# Substitutions in a minibinder against a Fodinibius DinB superfamily protein

The target was a DinB superfamily protein from Fodinibius.

Target sequence: MNPLTQDFRSLYKRDLDRLIDNLQSTSDEQLWKSPEGISNSCGVLAQHIVDNLEHYINHGIGQTDYVRQRDREFTDTHRSKEKLISDIEQLKETLSAVFNAIEDNQLTQDFPVDIPFEASNHKFLLHLYGHLNYHLGQLNYLHRMLAAG

Starting minibinder sequence: SKKRKWTIEEFVDWMLDEYQINVDNLDEYIEENRDIFYPDFEGWAKTLTSDPEEIEAIMAEAKRQLIAEYEKRQ

A model of the two together, with the target as the first chain:
């Protein structure tokens, strides 16, 4: 495995663990709560992260049959904290398997899912890593706002 | 390759859905976070044209329509 693919695997795993840590410190009552002036909750953001990575990495690169349900991603608030953490733990394992299977020549090939700009696999993996951390920042801020209440 | 060209409406919808923005003033937020937004504006604009002046105009319109759609959804 080349260093770039190893770094993707390591960093995605590390930062999904940070997502789990944030959720573990979020109470069941706060999980789906949106503070005044905020349209999202910690649960919705976590669902969005999971569905985003399932769609682009597992389905796109890993060729699973995952179908993204965007409407439910933002509206389904019935998942328990334990179920959501379990989904993220499973995502960590499936992403690791995808990264383990990437051949070096695949990294420079065009990303296989329809996206609004041109990107190779490695370019869009960097984009998705940035997207993950953008949402972790939102989650951390939202968690702190709810805790301060 | 023969990538489909996205409309500005599709691109704006994609941006709002992917970033899940929660701010009072999106114009200020975009300008405070240019390193997040402007590469995406430019990346999409470059799928439409290679002319630098046209790219700048399309990026400005993408920002304007992103803000307008954000405010509509609020």
């Amino acid at each position: 495995m080349n260093p770039l693919t190893q770094d993707f695997r390591s960093l995605y795993k590390r930062d999904l663990d940070r997502l789990i840590d944030n959720l573990q410190s979020t109470s069941d009552e706060q999980l789906w709560k949106s503070p005044e002036g905020i349209s999202n909750s910690c649960g919705v953001l976590a669902q969005h992260i999971v569905d985003n990575l399932e769609h682009y990495i597992n389905h796109g690169i890993g060729q699973t049959d995952y179908v993204r349900q965007r409407d439910r991603e933002f509206t389904d608030t019935h998942r328990s904290k334990e179920k959501l953490i379990s989904d993220i733990e499973q995502l960590k394992e499936t992403l690791s398997a995808v990264f383990n299977a990437i051949e070096d020549n695949q990294l420079t090939q065009d990303f296989p899912v329809d996206i609004p700009f041109e990107a190779s696999n490695h370019k869009f993996l960097l984009h998705l890593y940035g997207h993950l951390n953008y949402h972790l920042g939102q989650l951390n801020y939202l968690h702190r706002m709810l805790a301060a209440g | 390759s023969k990538k489909r060209k996205w409309t500005i409406e599709e691109f704006v919808d994609w941006m709002l859905d992917e970033y899940q923005i929660n701010v009072d003033n999106l114009d200020e937020y975009i300008e405070e976070n240019r390193d997040i937004f402007y590469p995406d504006f430019e990346g999409w604009a470059k799928t439409l044209t290679s002319d630098p002046e046209e790219i700048e105009a399309i990026m400005a319109e993408a920002k304007r329509q992103l803000i307008a759609e954000y405010e509509k959804r609020q």

All structures and binding effects described here were predicted by computation rather than measured in a laboratory.

## 1. Variant F11L, Y19F, I21L, T47F

The starting design served as the first template. Its F11 rested on target P116, T47 on target F117 and Y19 on target Y134. The Y19 backbone also hydrogen-bonded to target Y134 and Q138, which I21 only grazed.

The four substitutions were predicted to weaken binding, and the template stood. L11 still met target P116 and F47 lay against target E118, but F19 kept only the backbone bond to Y134. Binder E18 also lost its salt bridges to target R68 and R70. These losses may have outweighed the gains, though no single substitution could be blamed.

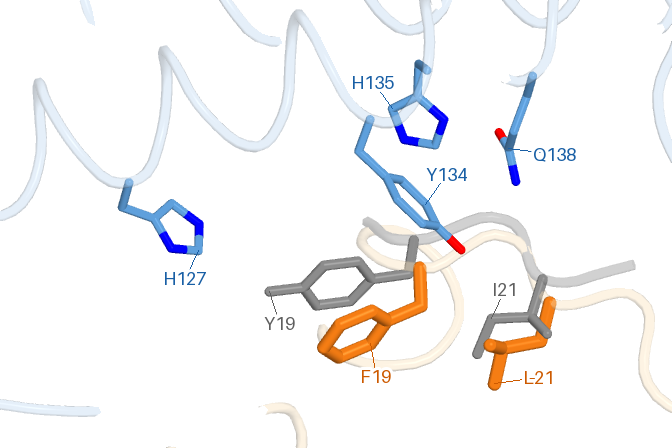
Y19F and I21L near target H127, Y134, H135 and Q138, with old side chains gray, new ones orange and target residues blue. Throughout, dashed lines are the polar contacts of just the one model drawn; the discussion ignores those that don't recur across predictions.

## 2. Variant D40I

D40, in binder helix 3, lay just within reach of target F117 and H127.

The calculation favored isoleucine, and D40I entered the template. I40 made no stable target contact, so direct interactions did not explain the gain. Removing a carboxylate beside an aromatic surface may have lowered the cost of excluding water.

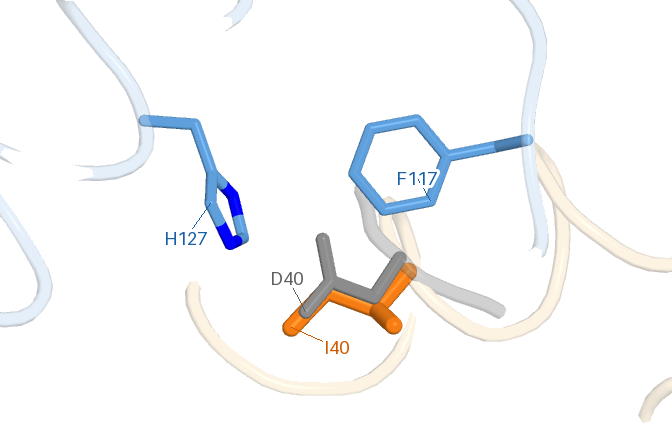
D40I beside target F117 and H127.

## 3. Variant K3R, W6Y, W14R, T47I

Binder W6 hydrogen-bonded to target D114 and covered D114 through P116, while binder W14 bonded to target Y56 and covered P116 and F117. T47 also touched target F117, and K3 skimmed the same target loop.

This variant was strongly disfavored and was dropped. It could not be placed reliably on the target, leaving its contacts unknown. Losing both tryptophans was a plausible cause, particularly with arginine bringing a charge to a nonpolar patch.

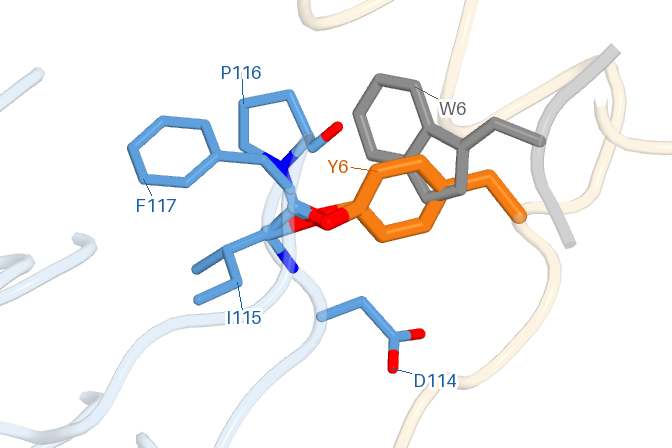
W6Y with target D114, I115, P116 and F117.

## 4. Variant K2N, N22D, E28A, I67V

Of these binder residues, only N22 engaged the target, leaning on I38 and hydrogen-bonding to S39.

Predicted binding was essentially unchanged, so the template was retained. D22 preserved those contacts and added a hydrogen bond to target N40, while the other three positions remained free. An extra polar bond may gain little when water can satisfy the same groups.

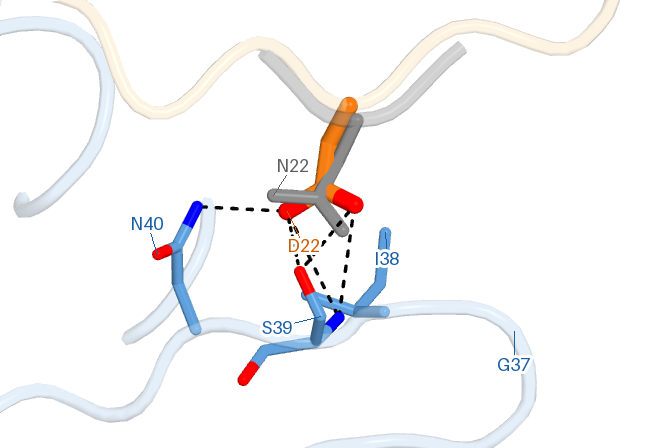
N22D beside target G37, I38, S39 and N40.

## 5. Variant W44Q

W44, in binder helix 3, lay against target P116.

Glutamine was predicted to weaken binding and was not kept. Q44 still reached P116, which suggested that the nature of the contact mattered. An indole offers a proline ring a broad aromatic face that a flexible amide cannot supply.

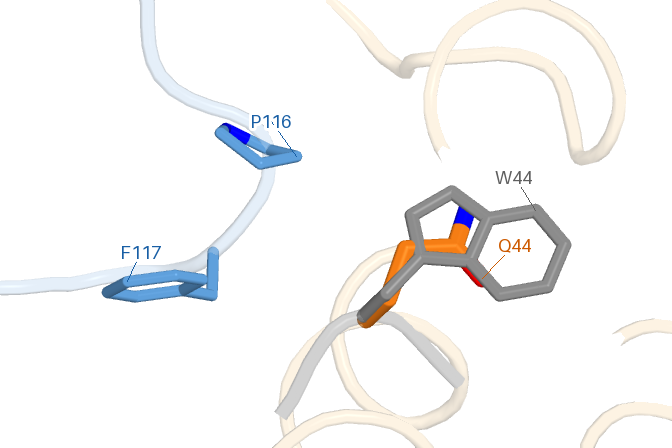
W44Q near target P116 and F117.

## 6. Variant S1I, K2R, F11W, W44A

Binder F11 and W44 both pressed on target P116, whereas S1 and K2 had no lasting target contact.

The calculation strongly disfavored the set, and the template stood. W11 maintained contact with P116 and I1 reached target P112, but A44 hardly touched P116, and binder W6 lost its hydrogen bond to target D114. Given variant 5, removal of the W44 ring probably contributed.

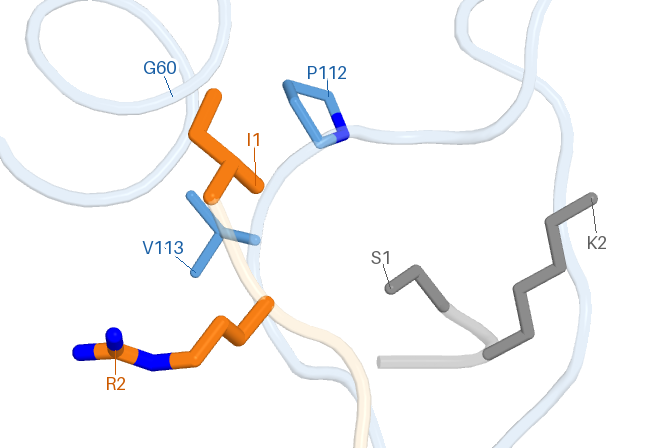
S1I and K2R near target G60, P112 and V113, with the old binder superimposed on the new pose.

## 7. Variant S1Q, W14Y, E18W, Y29R

Binder E18 formed salt bridges with target R68 and R70, a hydrogen bond to N52 and backbone bonds to H48, H131 and H135. W14 contacted target Y56, P116 and F117, Y29 brushed target Y134, and S1 was free.

Binding was predicted to weaken greatly, and the variant was discarded. No dependable model of the complex emerged. Tryptophan may have been too bulky for the polar site around binder position 18, but its effect could not be separated from the others.

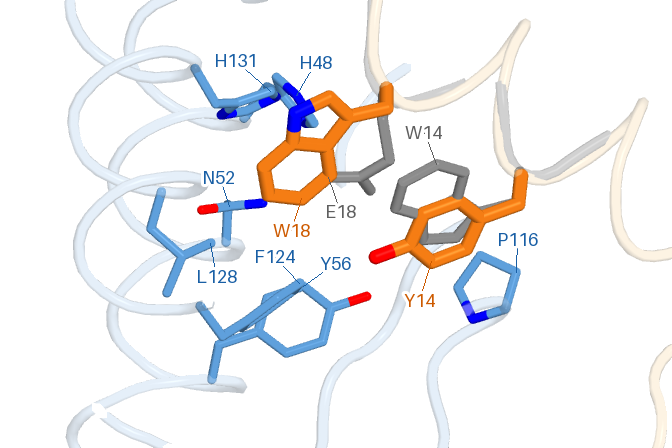
E18W and W14Y, superimposed on the earlier design's pose, near target H48, N52, Y56, P116 and H131.

## 8. Variant K2N, E18H, N22D, W44T

In the template, E18 paired with target R68 and R70, N22 met target I38 and S39, and W44 covered target P116. K2 had no regular partner.

This combination was disfavored and set aside. H18 lacked the salt bridges but kept the hydrogen bonds, added one to target H127, and lay against H127 and H131. T44 bonded to the target P116 backbone in place of packing there, and binder T47 left target F117. The missing W44 ring was a likely liability, as in variant 5.

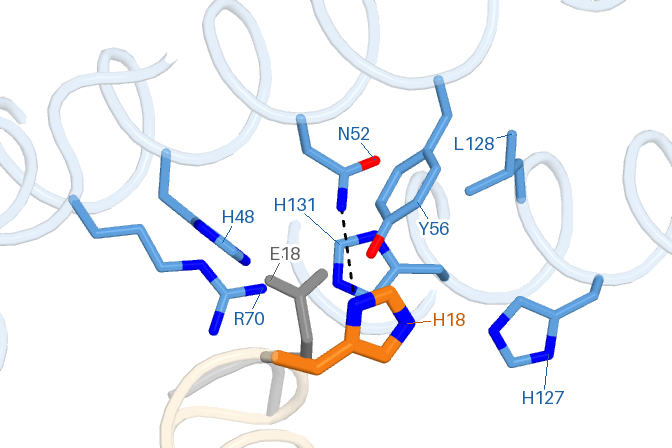
E18H among target H48, N52, Y56, R70, H127 and H131.

## 9. Variant S1M, R4K, E18M, N22Q

Binder R4 formed a salt bridge with target D114, and the E18 side chain engaged target N52, R68 and R70. N22 contacted target I38 and S39, while S1 was unengaged.

A large loss of binding was predicted, so nothing was carried forward. K4 scarcely reached D114, and Q22 left I38. M18 retained the backbone bonds and touched target H131 but made no side-chain polar bonds. Weaker polar anchoring at binder positions 4 and 18 may have accounted for the result.

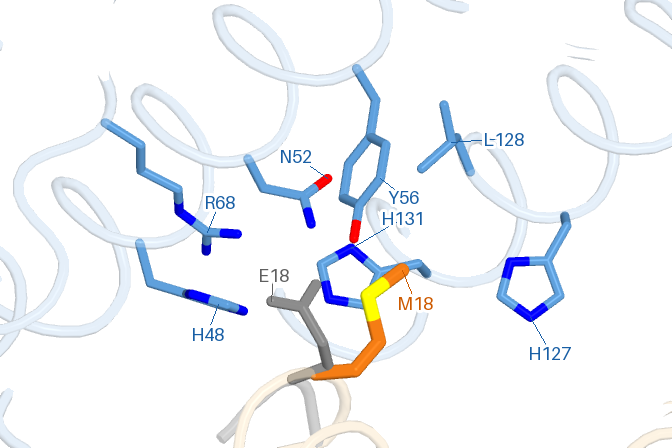
E18M among target H48, N52, Y56, R68, H127 and H131.

## 10. Variant S1V, R4K, Y19I, Y29F

Binder Y19 lay across target H131 and Y134, with backbone bonds to Y134 and Q138. R4 paired with target D114, Y29 grazed target Y134, and S1 was free.

The variant was heavily disfavored, leaving the template unchanged. I19 held on to Y134 but lost H131 and Q138, and neither V1 nor F29 made steady contact. K4 again failed to keep the salt bridge, suggesting that arginine's longer reach suited D114, although R4K was never tested alone.

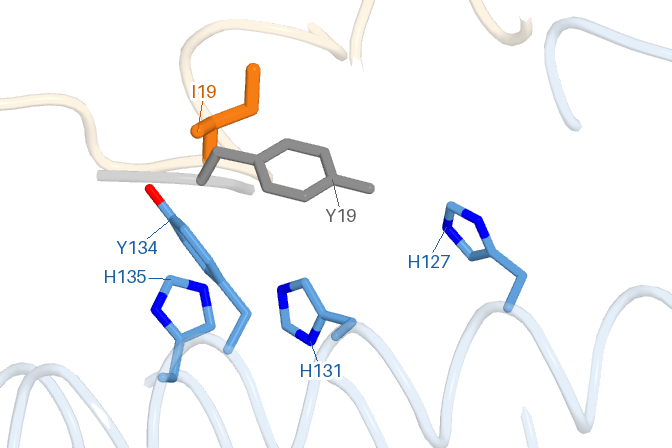
Y19I beside target H127, H131, Y134 and H135.

## 11. Variant W6H

W6, in the binder's N-terminal loop, hydrogen-bonded to target D114 and spread over D114, I115 and P116.

Histidine was predicted to weaken binding, and tryptophan stayed. H6 preserved the hydrogen bond and the contacts with I115 and P116 but no longer packed against D114. The larger surface of the indole therefore seemed to matter beyond its hydrogen bond.

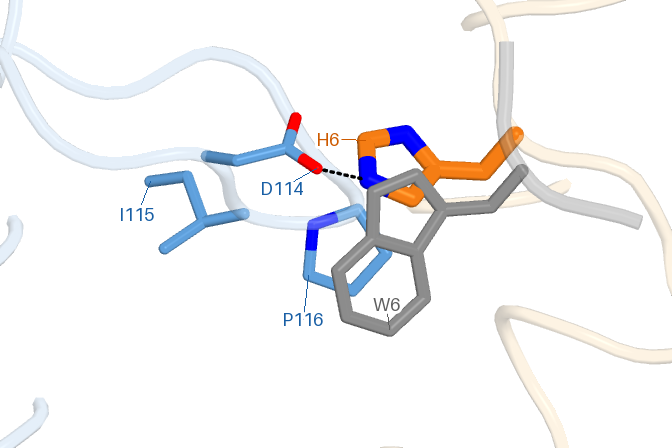
W6H with target D114, I115 and P116.

## 12. Variant N22P

N22, in the loop after binder helix 1, touched target I38 and hydrogen-bonded to both the backbone and side chain of S39.

Proline was predicted to strengthen binding, and N22P joined D40I in the template. P22 kept the I38 contact but gave up the S39 bonds. Binder Y29 gained a hydrogen bond to target Y134, while Y19 lost its backbone bond to target Q138. Proline restricts backbone rotation and may have held the loop in a shape suited to the target.

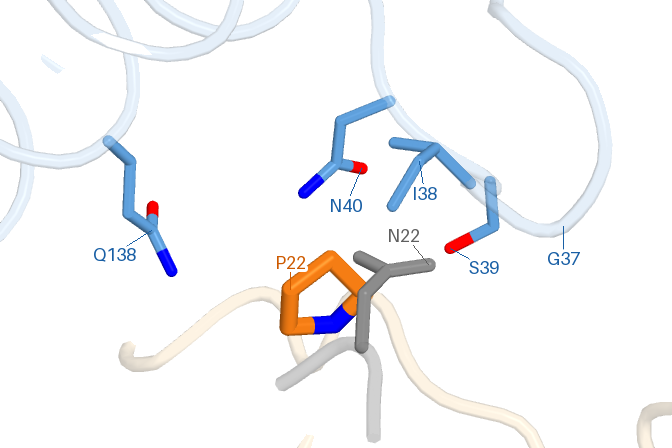
N22P near target G37, I38, S39, N40 and Q138.

## 13. Variant K3R

In the new template, K3 bonded to the backbone of target I115 and rested on F117 and E118.

The calculation was indifferent to arginine, which was not adopted. R3 hydrogen-bonded to the target backbone at F111, V113, F117 and A119, and binder S1 bonded to target E118. The cost of ordering a flexible terminus may have offset this richer network.

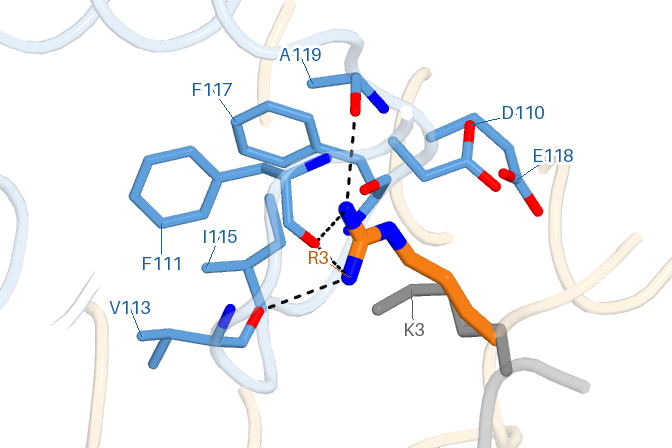
K3R beside target F111, V113, I115, F117, E118 and A119.

## 14. Variant W44F

Binder W44, which covered target P116, was replaced by another aromatic residue.

Phenylalanine was strongly disfavored, and W44 remained. F44 still touched P116, but binder K3 lost its contacts with target I115 and F117, and Y29 lost its bond to target Y134. An aromatic ring alone appeared insufficient, perhaps because the full indole helped to seat the whole binder.

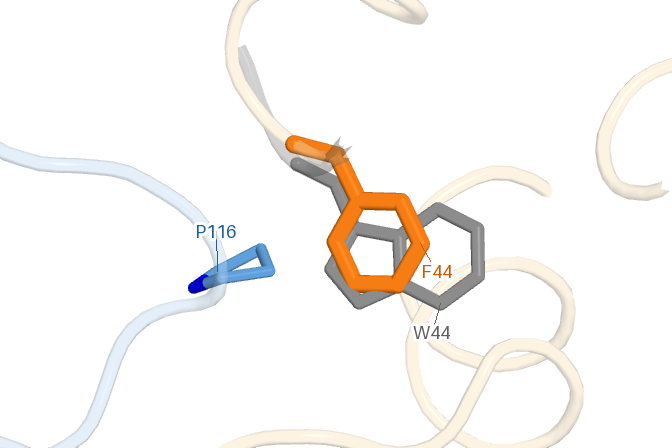
W44F beside target P116.

## 15. Variant T49S

T49 occupied a binder loop and had no persistent contact with the target.

Predicted binding stayed about the same, as did the template. S49 was likewise unengaged, so the deleted methyl group probably had no role at the interface.

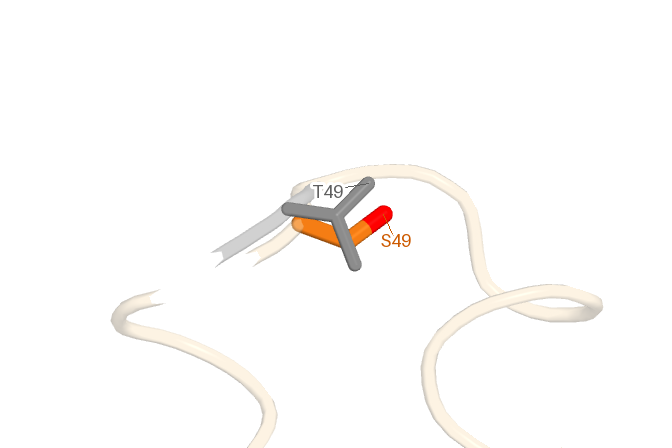
T49S, with no target residue near enough to be drawn.

## 16. Variant W6F, W14Y, Q20L, W44Y

All three binder tryptophans touched target P116, with W6 also bonding to target D114 and W14 to target Y56. Q20 lay against target L45, F74 and H135.

Together the substitutions were predicted to weaken binding, and none was kept. F6 lost the D114 bond, Y14 bonded to target H127 in place of Y56, and Y44 only skimmed the target. L20 retained backbone bonds to target N40 and Q138. The smaller rings at binder positions 6 and 44 were likely contributors, in line with variants 11 and 14.

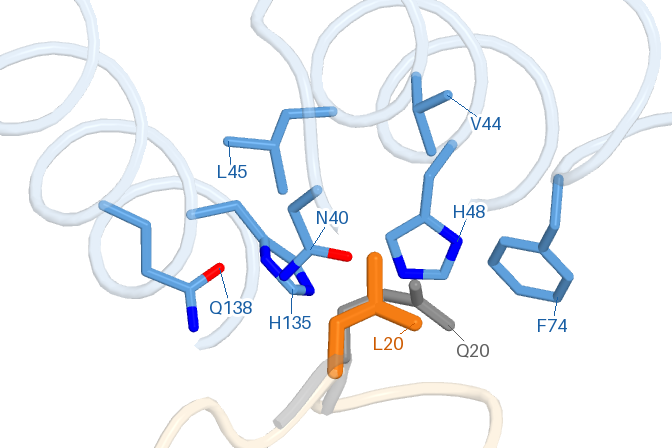
Q20L among target N40, L45, H48, F74, H135 and Q138.

## 17. Variant I21L

The binder loop residue I21 made a backbone hydrogen bond to target S39.

Leucine proved neutral in the calculation and was not retained. L21 merely brushed target S39 and Y134, while binder K3 gained a salt bridge to target D114. The branching of this side chain seemed to matter little.

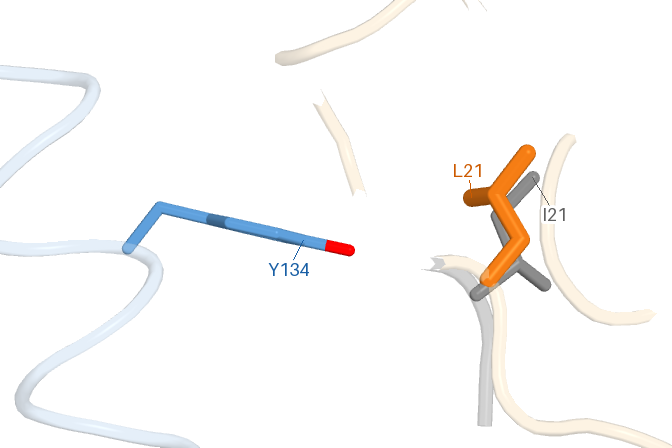
I21L near target Y134.

## 18. Variant K3R, E18H, I21F, Y29E

Binder K3 contacted target I115, F117 and E118, and E18 held its salt bridges to target R68 and R70. The I21 backbone bonded to target S39, and Y29 to target Y134.

The calculation favored this variant, which became the template. R3 recreated the network of variant 13, and the first three binder residues all bonded to target E118. H18 hydrogen-bonded to target N52 and H127 and nestled against Y56, H127 and H131, while binder D17 took over the salt bridge to R68. The F21 backbone bonded to target N40, and E29 to Y134.

Histidine may have suited this ring-lined site by combining flat packing with hydrogen bonding. However, K3R had been neutral alone and E18H had appeared in a disfavored set, so the gain could be assigned only to the combination.

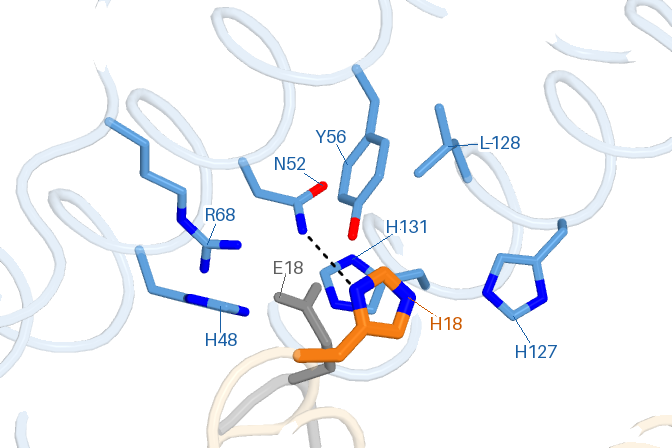
E18H among target H48, N52, Y56, R68, H127 and H131.

## The final design and what the target wants

Variant 18 was the best design overall. It carried K3R, E18H, I21F, N22P, Y29E and D40I, and was predicted to bind far more strongly than the starting design.

Final sequence: SKRRKWTIEEFVDWMLDHYQFPVDNLDEEIEENRDIFYPIFEGWAKTLTSDPEEIEAIMAEAKRQLIAEYEKRQ

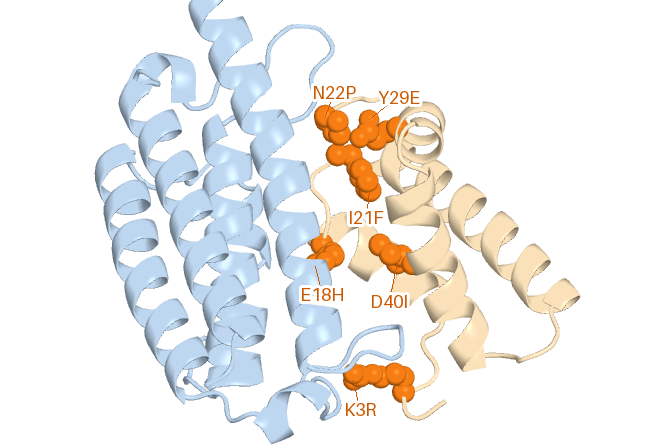
The final complex, with the target pale blue, the binder pale orange and side chains that differ from the start shown as orange spheres.

The predictions favored large aromatic side chains around the target loop from D114 to F117. Binder W6, F11, W14 and W44 all converged on target P116, and single substitutions supported tryptophan at positions 6 and 44. Nearby, binder R4 paired with target D114. Isoleucine was preferred to aspartate at binder position 40, and in the final model it rested on target F117 and H127.

At the target's histidine-rich site, the favored designs had glutamate or histidine at binder position 18, both able to hydrogen-bond to target N52, followed by Y19 against target H131 and Y134. Binder residues 20 to 22 met target S39 and N40 through their backbone, and proline was favored at position 22.

The calculations argued most directly against shrinking W6 or W44. Variants that replaced R4, F11, W14 or Y19, or put methionine or tryptophan at position 18, were also disfavored, though always with other substitutions present. Extra hydrogen bonds alone did not reliably strengthen predicted binding.